# Shaping a minibinder against UbiE

A tyrosine stands out from a helix of our target, offering a ring to pack against and a hydroxyl to hydrogen-bond with. The target is the ubiquinone/menaquinone biosynthesis C-methylase UbiE from Nitrosomonas, and its partner is an 81-residue minibinder. Every structure and every effect on binding here is computed rather than measured.

Target sequence: MRVKPSTITNLAKIATSSIYQRKEDETANSQIYDQIAAGYDNDYGRIFKRVKYEIEIQFSQLPLSSPSIVDVGTGTGENILLAKNFFGSLDEVYGIDISRKMLEIAKEKYPPMQTVQASALSMSNFIHHKVDLVFIHFLLSYVSIDKLLPLVSQLLKPDGYISIASSLLSSWPKGQKLGMSLGLSPSSAKHYIPKSSEELRSKLTDLGFKEADSIEIRKRMIFDSIDDVYRFGFEQGWVYQLFELLGCAGNPEKFAKDWGHIIPYDDEIHIHIGLYKKSRARKETEDLLQL

Starting binder: MDEDLKEFLKKVIEIFEKAIKNNESADELMEKIIGMLKKNKKKKKYRKILREIQRAFWSGGDKDDMKDILEKLRKEKDKLK

Modelled complex:
């Protein structure tokens, strides 16, 4: 069956739109998480270490002794271990992820965890208890915060908390400037990533959450190897869609040939780490927003 | 000033002094200090101090960074007299 020229043009528009919808595609996200699990032991710039310490500092202000927790996109379960170590004991713990490999690792690390292999956007089908604390850690590059927050609000007890850690669209200013100079539009790939701490804060406040604490990490990232840029950016998923736009996805030799001249590469990642409290005074507003 | 804060700073200074003497990593030092936070939780001033320490270690935390932070901590402790 031959495809008409106008159908080819429409398919190109759909394919461009499908690239951004693929970040919502749970199957594609599962494959990326499985790749990240294999590369876990390389914490470039000590980003995860930095985030861990800030989260522990934020936990110190929580009036909780044995919190119940939903970890949305739990990954390998490191943040549940972090919580267990900080609080000493936890109540019910749910770990949600689309990656079976991630959940197997998480269950080994914290056997009492109730693991749920599902989309974050369908978690209310599996979790019927309200909890003290919800984690949204490094999920927002894959799932729209606008779709996720109402579901999270329903899962929280009155006066419950959200712990958020997210990269920001303001990250990689030199890389973004280079991409724009080549006619690339990285903004079309950033539908889910929060633009800034201010935007993320505003969305949480609009849904009745108060900021208890936040910090923005701005970490200088220096890469002396083009292979490390490829591993961090594509294989570990920090900016994998940029590599698709560059035509270098799955092709480290092409990336090294085309971009090896940028080494040493000196840029910056921006990460929001925040603790947000659900307000009892906002319960009526929450009910209205769920219409 | 808060006697609990003065005692906290004294213990943090001791941890820094040992870490420098023993050539400990920034991570080993931070784990000890976070452990103290668990014992002294809910103190806003302790969280502020820990954030300053962590920010100073953003570049990887070598002996020179530890010495600089130690000197600042000593100055802050002396202000509490």
């Amino acid at each position: 069956m031959r495809v008409k020229p106008s159908t080819i043009t429409n398919l190109a528009k759909i394919a461009t739109s499908s690239i951004y919808q693929r970040k919502e595609d749970e199957t594609a996200n599962s494959q990326i998480y499985d790749q990240i699990a294999a590369g876990y032991d390389n914490d470039y710039g000590r980003i995860f270490k930095r985030v861990k310490y800030e989260i522990e500092i934020q936990f110190s202000q929580l009036p909780l002794s044995s919190p119940s927790i939903v970890d949305v996109g739990t990954g390998t379960g490191e943040n549940i271990l972090l919580a267990k170590n900080f609080f000493g004991s936890l109540d019910e713990v749910y770990g949600i992820d689309i990656s079976r490999k991630m959940l197997e690792i998480a269950k080994e690390k914290y056997p009492p965890m109730q693991t749920v292999q599902a989309s974050a956007l369908s978690m209310s089908n599996f979790i019927h208890h309200k909890v003290d604390l919800v984690f949204i850690h490094f999920l927002l590059s894959y799932v729209s915060i606008d779709k996720l927050l109402p579901l999270v609000s329903q899962l929280l007890k009155p006066d419950g908390y959200i712990s958020i850690a997210s990269s920001l669209l303001s990250s990689w200013p030199k890389g973004q400037k280079l991409g724009m100079s080549l006619g690339l539009s990285p903004s079309s790939a950033k539908h889910y990533i929060p633009k800034s701490s201010e935007e993320l804060r505003s969305k949480l406040t609009d849904l009745g959450f108060k900021e208890a604490d936040s910090i923005e990490i701005r970490k200088r990232m220096i890469f002396d190897s083009i292979d490390d840029v490829y591993r961090f950016g594509f294989e570990q998923g920090w900016v994998y869609q940029l590599f698709e736009l560059l035509g270098c996805a799955g092709n480290p030799e092409k990336f090294a040939k085309d971009w090896g001249h940028i080494i040493p590469y000196d840029d910056e990642i921006h990460i929001h780490i925040g603790l947000y409290k659900k307000s009892r005074a906002r319960k009526e507003t929450e009910d209205l927003l769920q219409l | 000033m808060d006697e609990d804060l003065k005692e906290f700073l004294k213990k943090v200074i001791e941890i820094f002094e040992k870490a420098i003497k023993n050539n400990e990593s920034a991570d080993e030092l931070m784990e000890k200090i976070i452990g103290m936070l668990k014992k002294n939780k809910k103190k806003k001033k302790y969280r502020k101090i820990l954030r300053e320490i962590q920010r100073a270690f953003w570049s990887g935390g070598d002996k020179d960074d530890m010495k600089d932070i130690l000197e600042k901590l000593r100055k802050e402790k002396d202000k509490l007299k």

That tyrosine is target Y53, and one turn along lies the hydrophobic I57. The binder meets them with its second and third helices. Each variant is compared with the parent, the best design so far.

## Around target I57 and Y53

What does L50W in the binder do to affinity for the target?

Prediction: It reduces it sharply. Binder L50, on helix 3, rests against target I57, whereas with tryptophan no reliable bound arrangement emerges. The indole is probably too bulky for this space, and leucine stays.

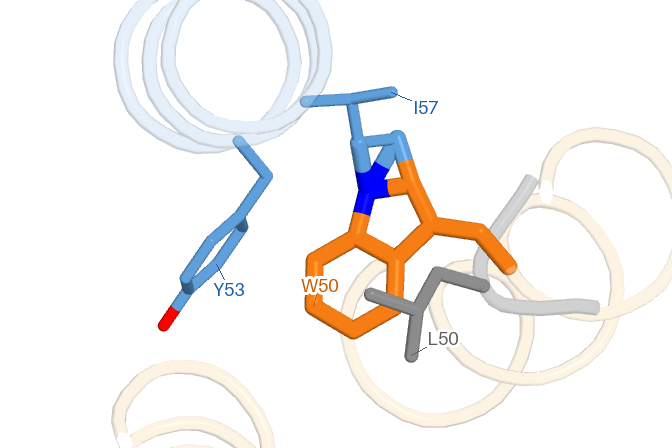
Binder L50W beside target Y53 and I57, with the old side chain gray, the new one orange and target residues blue. Each close-up shows one of several predicted models, with close polar atoms joined by dashes; the text follows the consensus of the predictions, so the two can differ.

Is complex formation favoured or disfavoured by D27E?

Prediction: Strongly disfavoured. Binder D27, on helix 2, forms a salt bridge with target R46, lies against K49 and hydrogen-bonds to Y53. Glutamate keeps the charge, yet the variant cannot be placed with confidence. One extra methylene may carry the carboxylate past its partners. The parent stands.

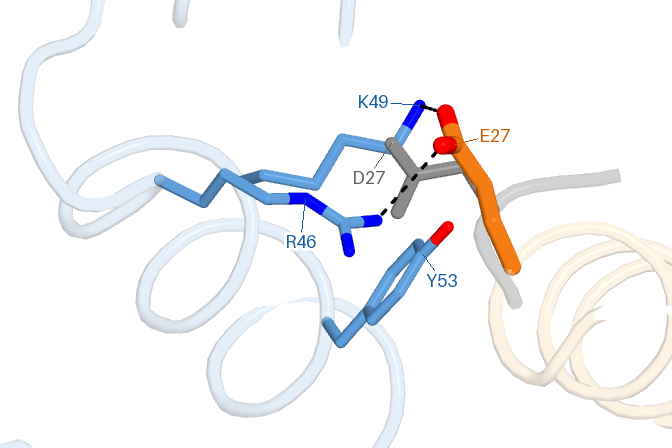
Binder D27E with target R46, K49 and Y53.

## The loop beside target S60

What does K42S do to the interaction with the target?

Prediction: It tightens it greatly. Binder K42, in the loop between helices 2 and 3, meets target S60 through a hydrogen bond between backbones. Serine both hydrogen-bonds to S60 and nestles against it, so a small polar residue may let the loop sit more snugly.

Elsewhere, binder R47 gains a salt bridge to target D213 and binder R51 settles against target E54. Binder Q54 loses its packing on target E54 and its bond to the backbone of target R50. The K42S variant becomes the parent.

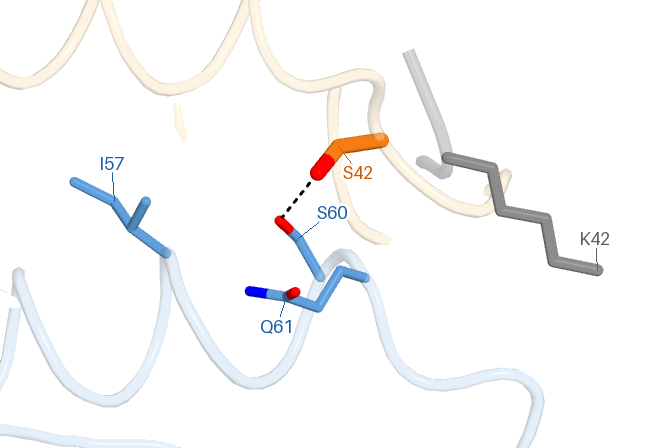
Binder K42S with target I57, S60 and Q61.

## The faces of helices 2 and 3

Should we expect a variant with L50N and R51Q to keep, gain or lose binding?

Prediction: Likely to lose a great deal. In the parent, binder L50 covers target I57, while binder R51 touches target I57 and I215 and forms salt bridges with E54 and D213. The variant has no dependable pose. Two neutral amides remove both a hydrophobic contact and a positive charge, and either loss could be responsible. Neither substitution is kept.

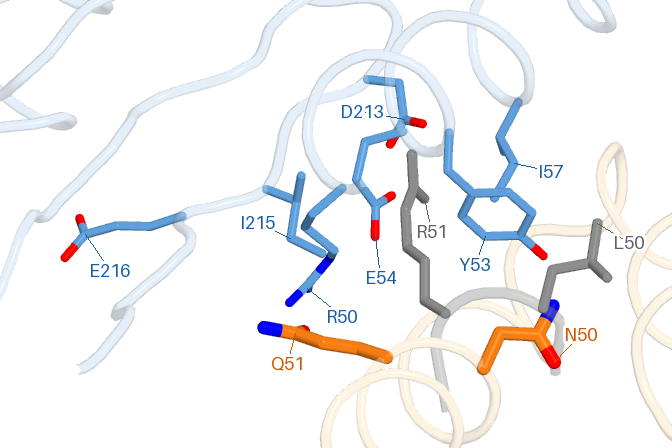
Binder L50N and R51Q with target R50, Y53, E54, I57, D213 and I215.

Do D27E and R51K together affect how the binder binds?

Prediction: They seem to, and binding weakens severely. Both charges survive, but no convincing complex does. Binder D27's bridge to target R46 and binder R51's bridges to target E54 and D213 may depend on exact geometry. Since D27E is already damaging alone, we cannot judge the lysine separately. We keep the parent.

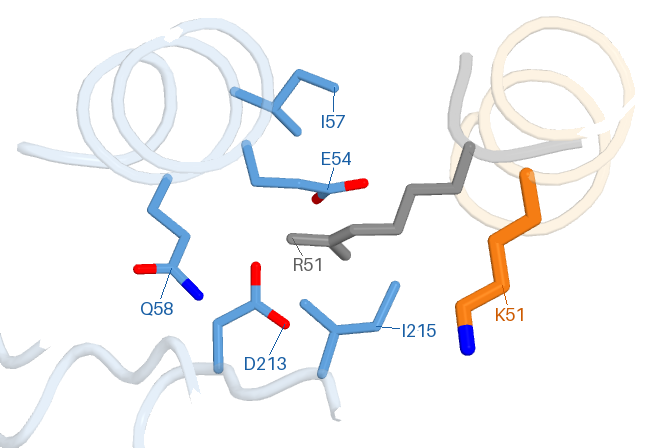
Binder R51K, laid onto the earlier design's pose, with target E54, I57, Q58, D213 and I215.

Does the F57W variant retain more or less affinity than the parent?

Prediction: It retains less. Binder F57, on helix 3, only grazes target R46, and tryptophan finds no lasting contact with the target. So small a change in contacts does not explain the loss. Phenylalanine remains.

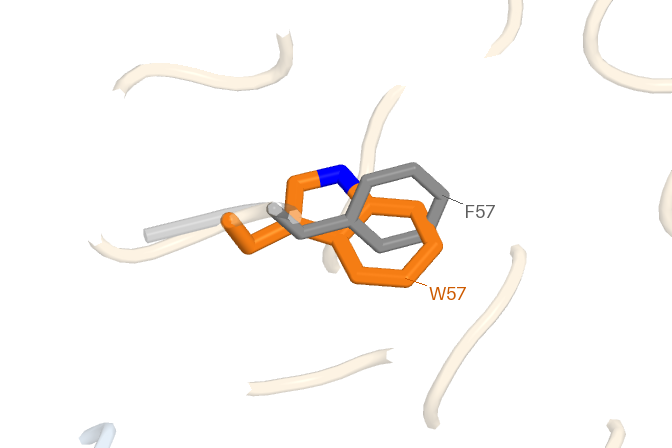
Binder F57W, with no target residue near enough to be drawn.

What does combining D27E with L50W do to affinity?

Prediction: It reduces it drastically. The pair alters both the polar contacts around target Y53 and the packing on target I57, leaving the binder's position uncertain. Each substitution is harmful alone, and nothing suggests that one compensates for the other. Both are dropped.

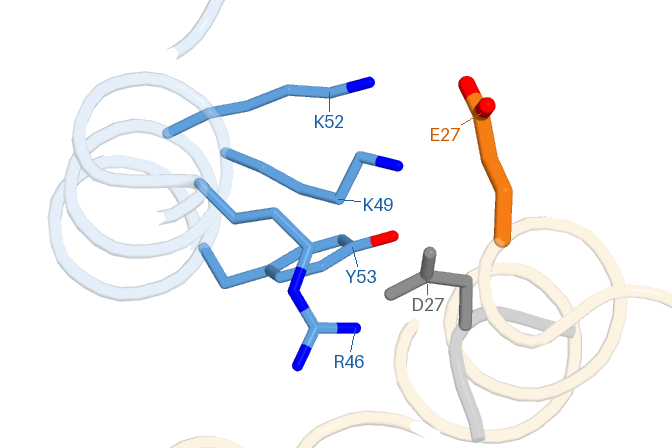
Binder D27E with target R46, K49, K52 and Y53.

Does D27Y favour or disfavour formation of the complex?

Prediction: It disfavours it heavily. Tyrosine removes the charge that pairs with target R46 and adds a large ring near target K49 and Y53, and no trustworthy pose results. Taken with D27E, this suggests that the position needs both negative charge and short reach. Aspartate stays.

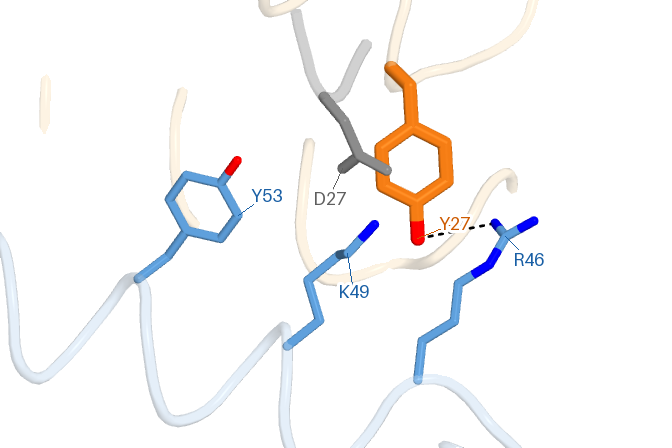
Binder D27Y with target R46, K49 and Y53.

What happens to the interaction with E31L?

Prediction: It loosens greatly. Binder E31, on helix 2, pairs with target K52 in the starting design but merely brushes target Y53 in the parent. Leucine makes no stable contact. Meanwhile binder I34 leaves target Y53, and binder Q54 regains its packing on target E54.

These shifts hardly account for so large a loss, though an acid may suit the nearby target lysines better than a hydrocarbon does. The parent is unchanged.

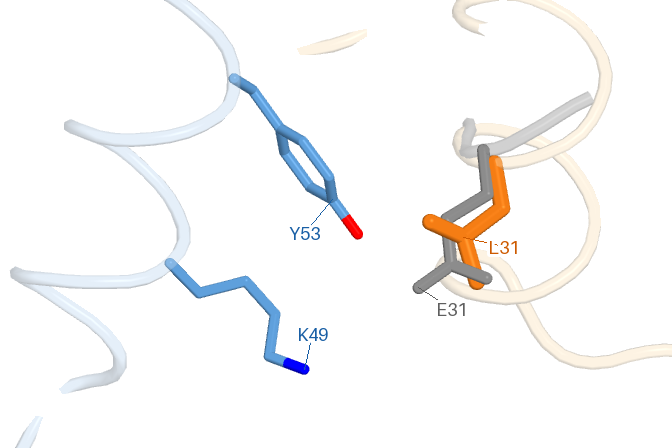
Binder E31L with target K49 and Y53.

Is the R51Y variant expected to keep, gain or lose binding?

Prediction: Likely to lose much of it. Binder R51 lays its long side chain against target I57 and I215 and offers its charge to target E54 and D213. Tyrosine could pack but cannot form those salt bridges, which plausibly explains why the variant finds no clear pose. Arginine is retained.

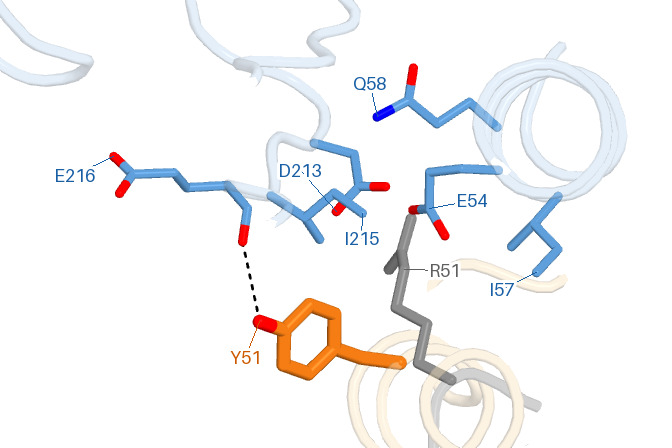
Binder R51Y with target E54, I57, Q58, D213, I215 and E216.

## Polar contacts along helix 3

Does Q54N affect how the binder binds the target?

Prediction: It seems to, and binding improves. Binder Q54 lies against target R50 and Y53 and hydrogen-bonds to target E54. Asparagine keeps these contacts and adds a hydrogen bond to the backbone of target R50, so the shorter amide may fit the gap better.

Binder I34 also shifts from target Y53 to I57, and binder K38 gains a hydrogen bond to the backbone of target F86. Q54N joins K42S in the parent.

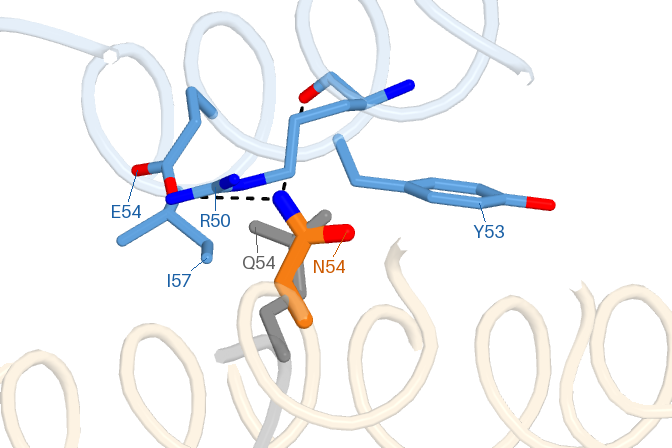
Binder Q54N with target R50, Y53, E54 and I57.

Does the R47N variant hold more or less affinity than this parent?

Prediction: It holds less. Binder R47 stretches across target I57 and Q61, while asparagine trades that packing for hydrogen bonds to target Q61 and D213. On helix 2, binder E31 and I34 pick up target Y53, but binder D27 loses its hydrogen bond to it. Binder I34 also leaves target I57, and binder K38 loses its bond to target F86.

The new bonds apparently do not repay the loss of arginine's reach and charge, so R47 stays.

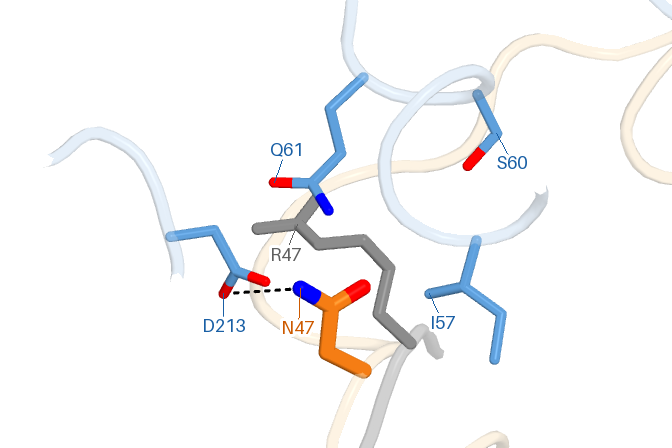
Binder R47N with target I57, S60, Q61 and D213.

## Packing on the target's helices and strand

What do M30A and I34T together do to affinity?

Prediction: They reduce it steeply. On helix 2, binder M30 covers target Y53, and binder I34 fits against target E56, I57 and F86. With smaller side chains, one of them polar, no well-defined complex appears. Lost hydrophobic packing is the likely cause, although we cannot divide the blame. Neither is carried forward.

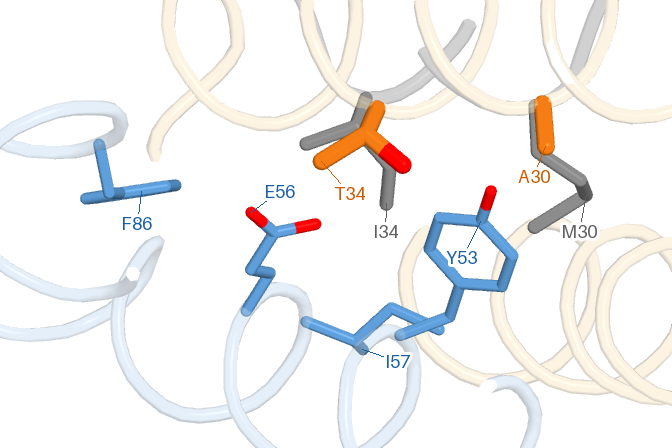
Binder M30A and I34T, laid onto the earlier design's pose, with target Y53, E56, I57 and F86.

Is complex formation favoured or disfavoured by L50A with R55F?

Prediction: Favoured. Alanine at binder position 50 still touches target I57. Further along helix 3, binder R55 leans only on target R50, whereas phenylalanine also reaches target E54 and the strand residues I215 and I217. Binder D27 switches its salt bridge from target R46 to R50 and packs against Y53, and the backbone of binder N54 gains a hydrogen bond to target R50.

A ring covering two isoleucines is an appealing explanation, but neither substitution is tested alone. Both are kept.

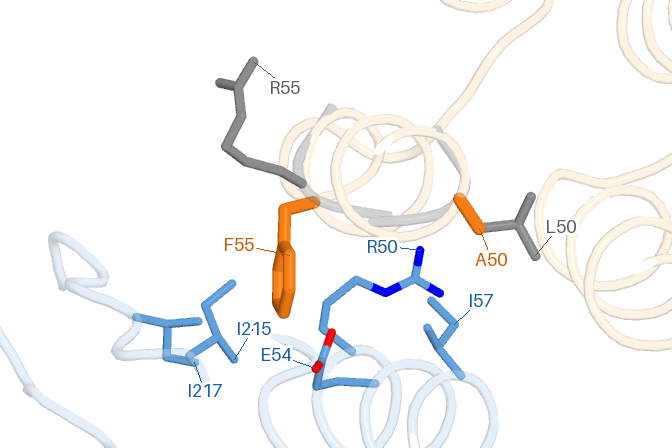
Binder L50A and R55F with target R50, E54, I57, I215 and I217.

## The whole interface

The best design carries K42S, L50A, Q54N and R55F. It is predicted to bind far better than the start, and its interface is modelled with confidence.

Final binder: MDEDLKEFLKKVIEIFEKAIKNNESADELMEKIIGMLKKNKSKKKYRKIAREINFAFWSGGDKDDMKDILEKLRKEKDKLK

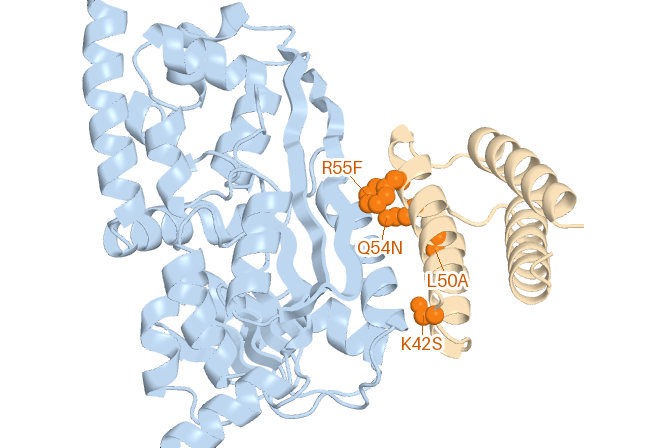
The final complex, with the target pale blue, the binder pale orange and side chains that differ from the start as orange spheres.

So what does this target want? On binder helix 2, the predictions favour a short acid at 27, facing target K49, R50 and Y53, and glutamate over leucine at 31. They also favour substantial hydrophobic residues at 30 and 34, judged as a pair, over target Y53, I57 and F86. In the loop, serine at 42 suits target S60.

On binder helix 3, they favour arginines at 47 and 51 near target D213, and a short amide at 54 against target R50. Alanine at 50 together with phenylalanine at 55 suits the target's isoleucines. Binder W58, never varied, spans target R46, I47, R50, I217 and K219.

In the binder, the predictions argue against lengthening the side chain at 27, placing tryptophan at 50 or 57, shrinking 30 and 34 together, or giving up the arginine at 47 or 51.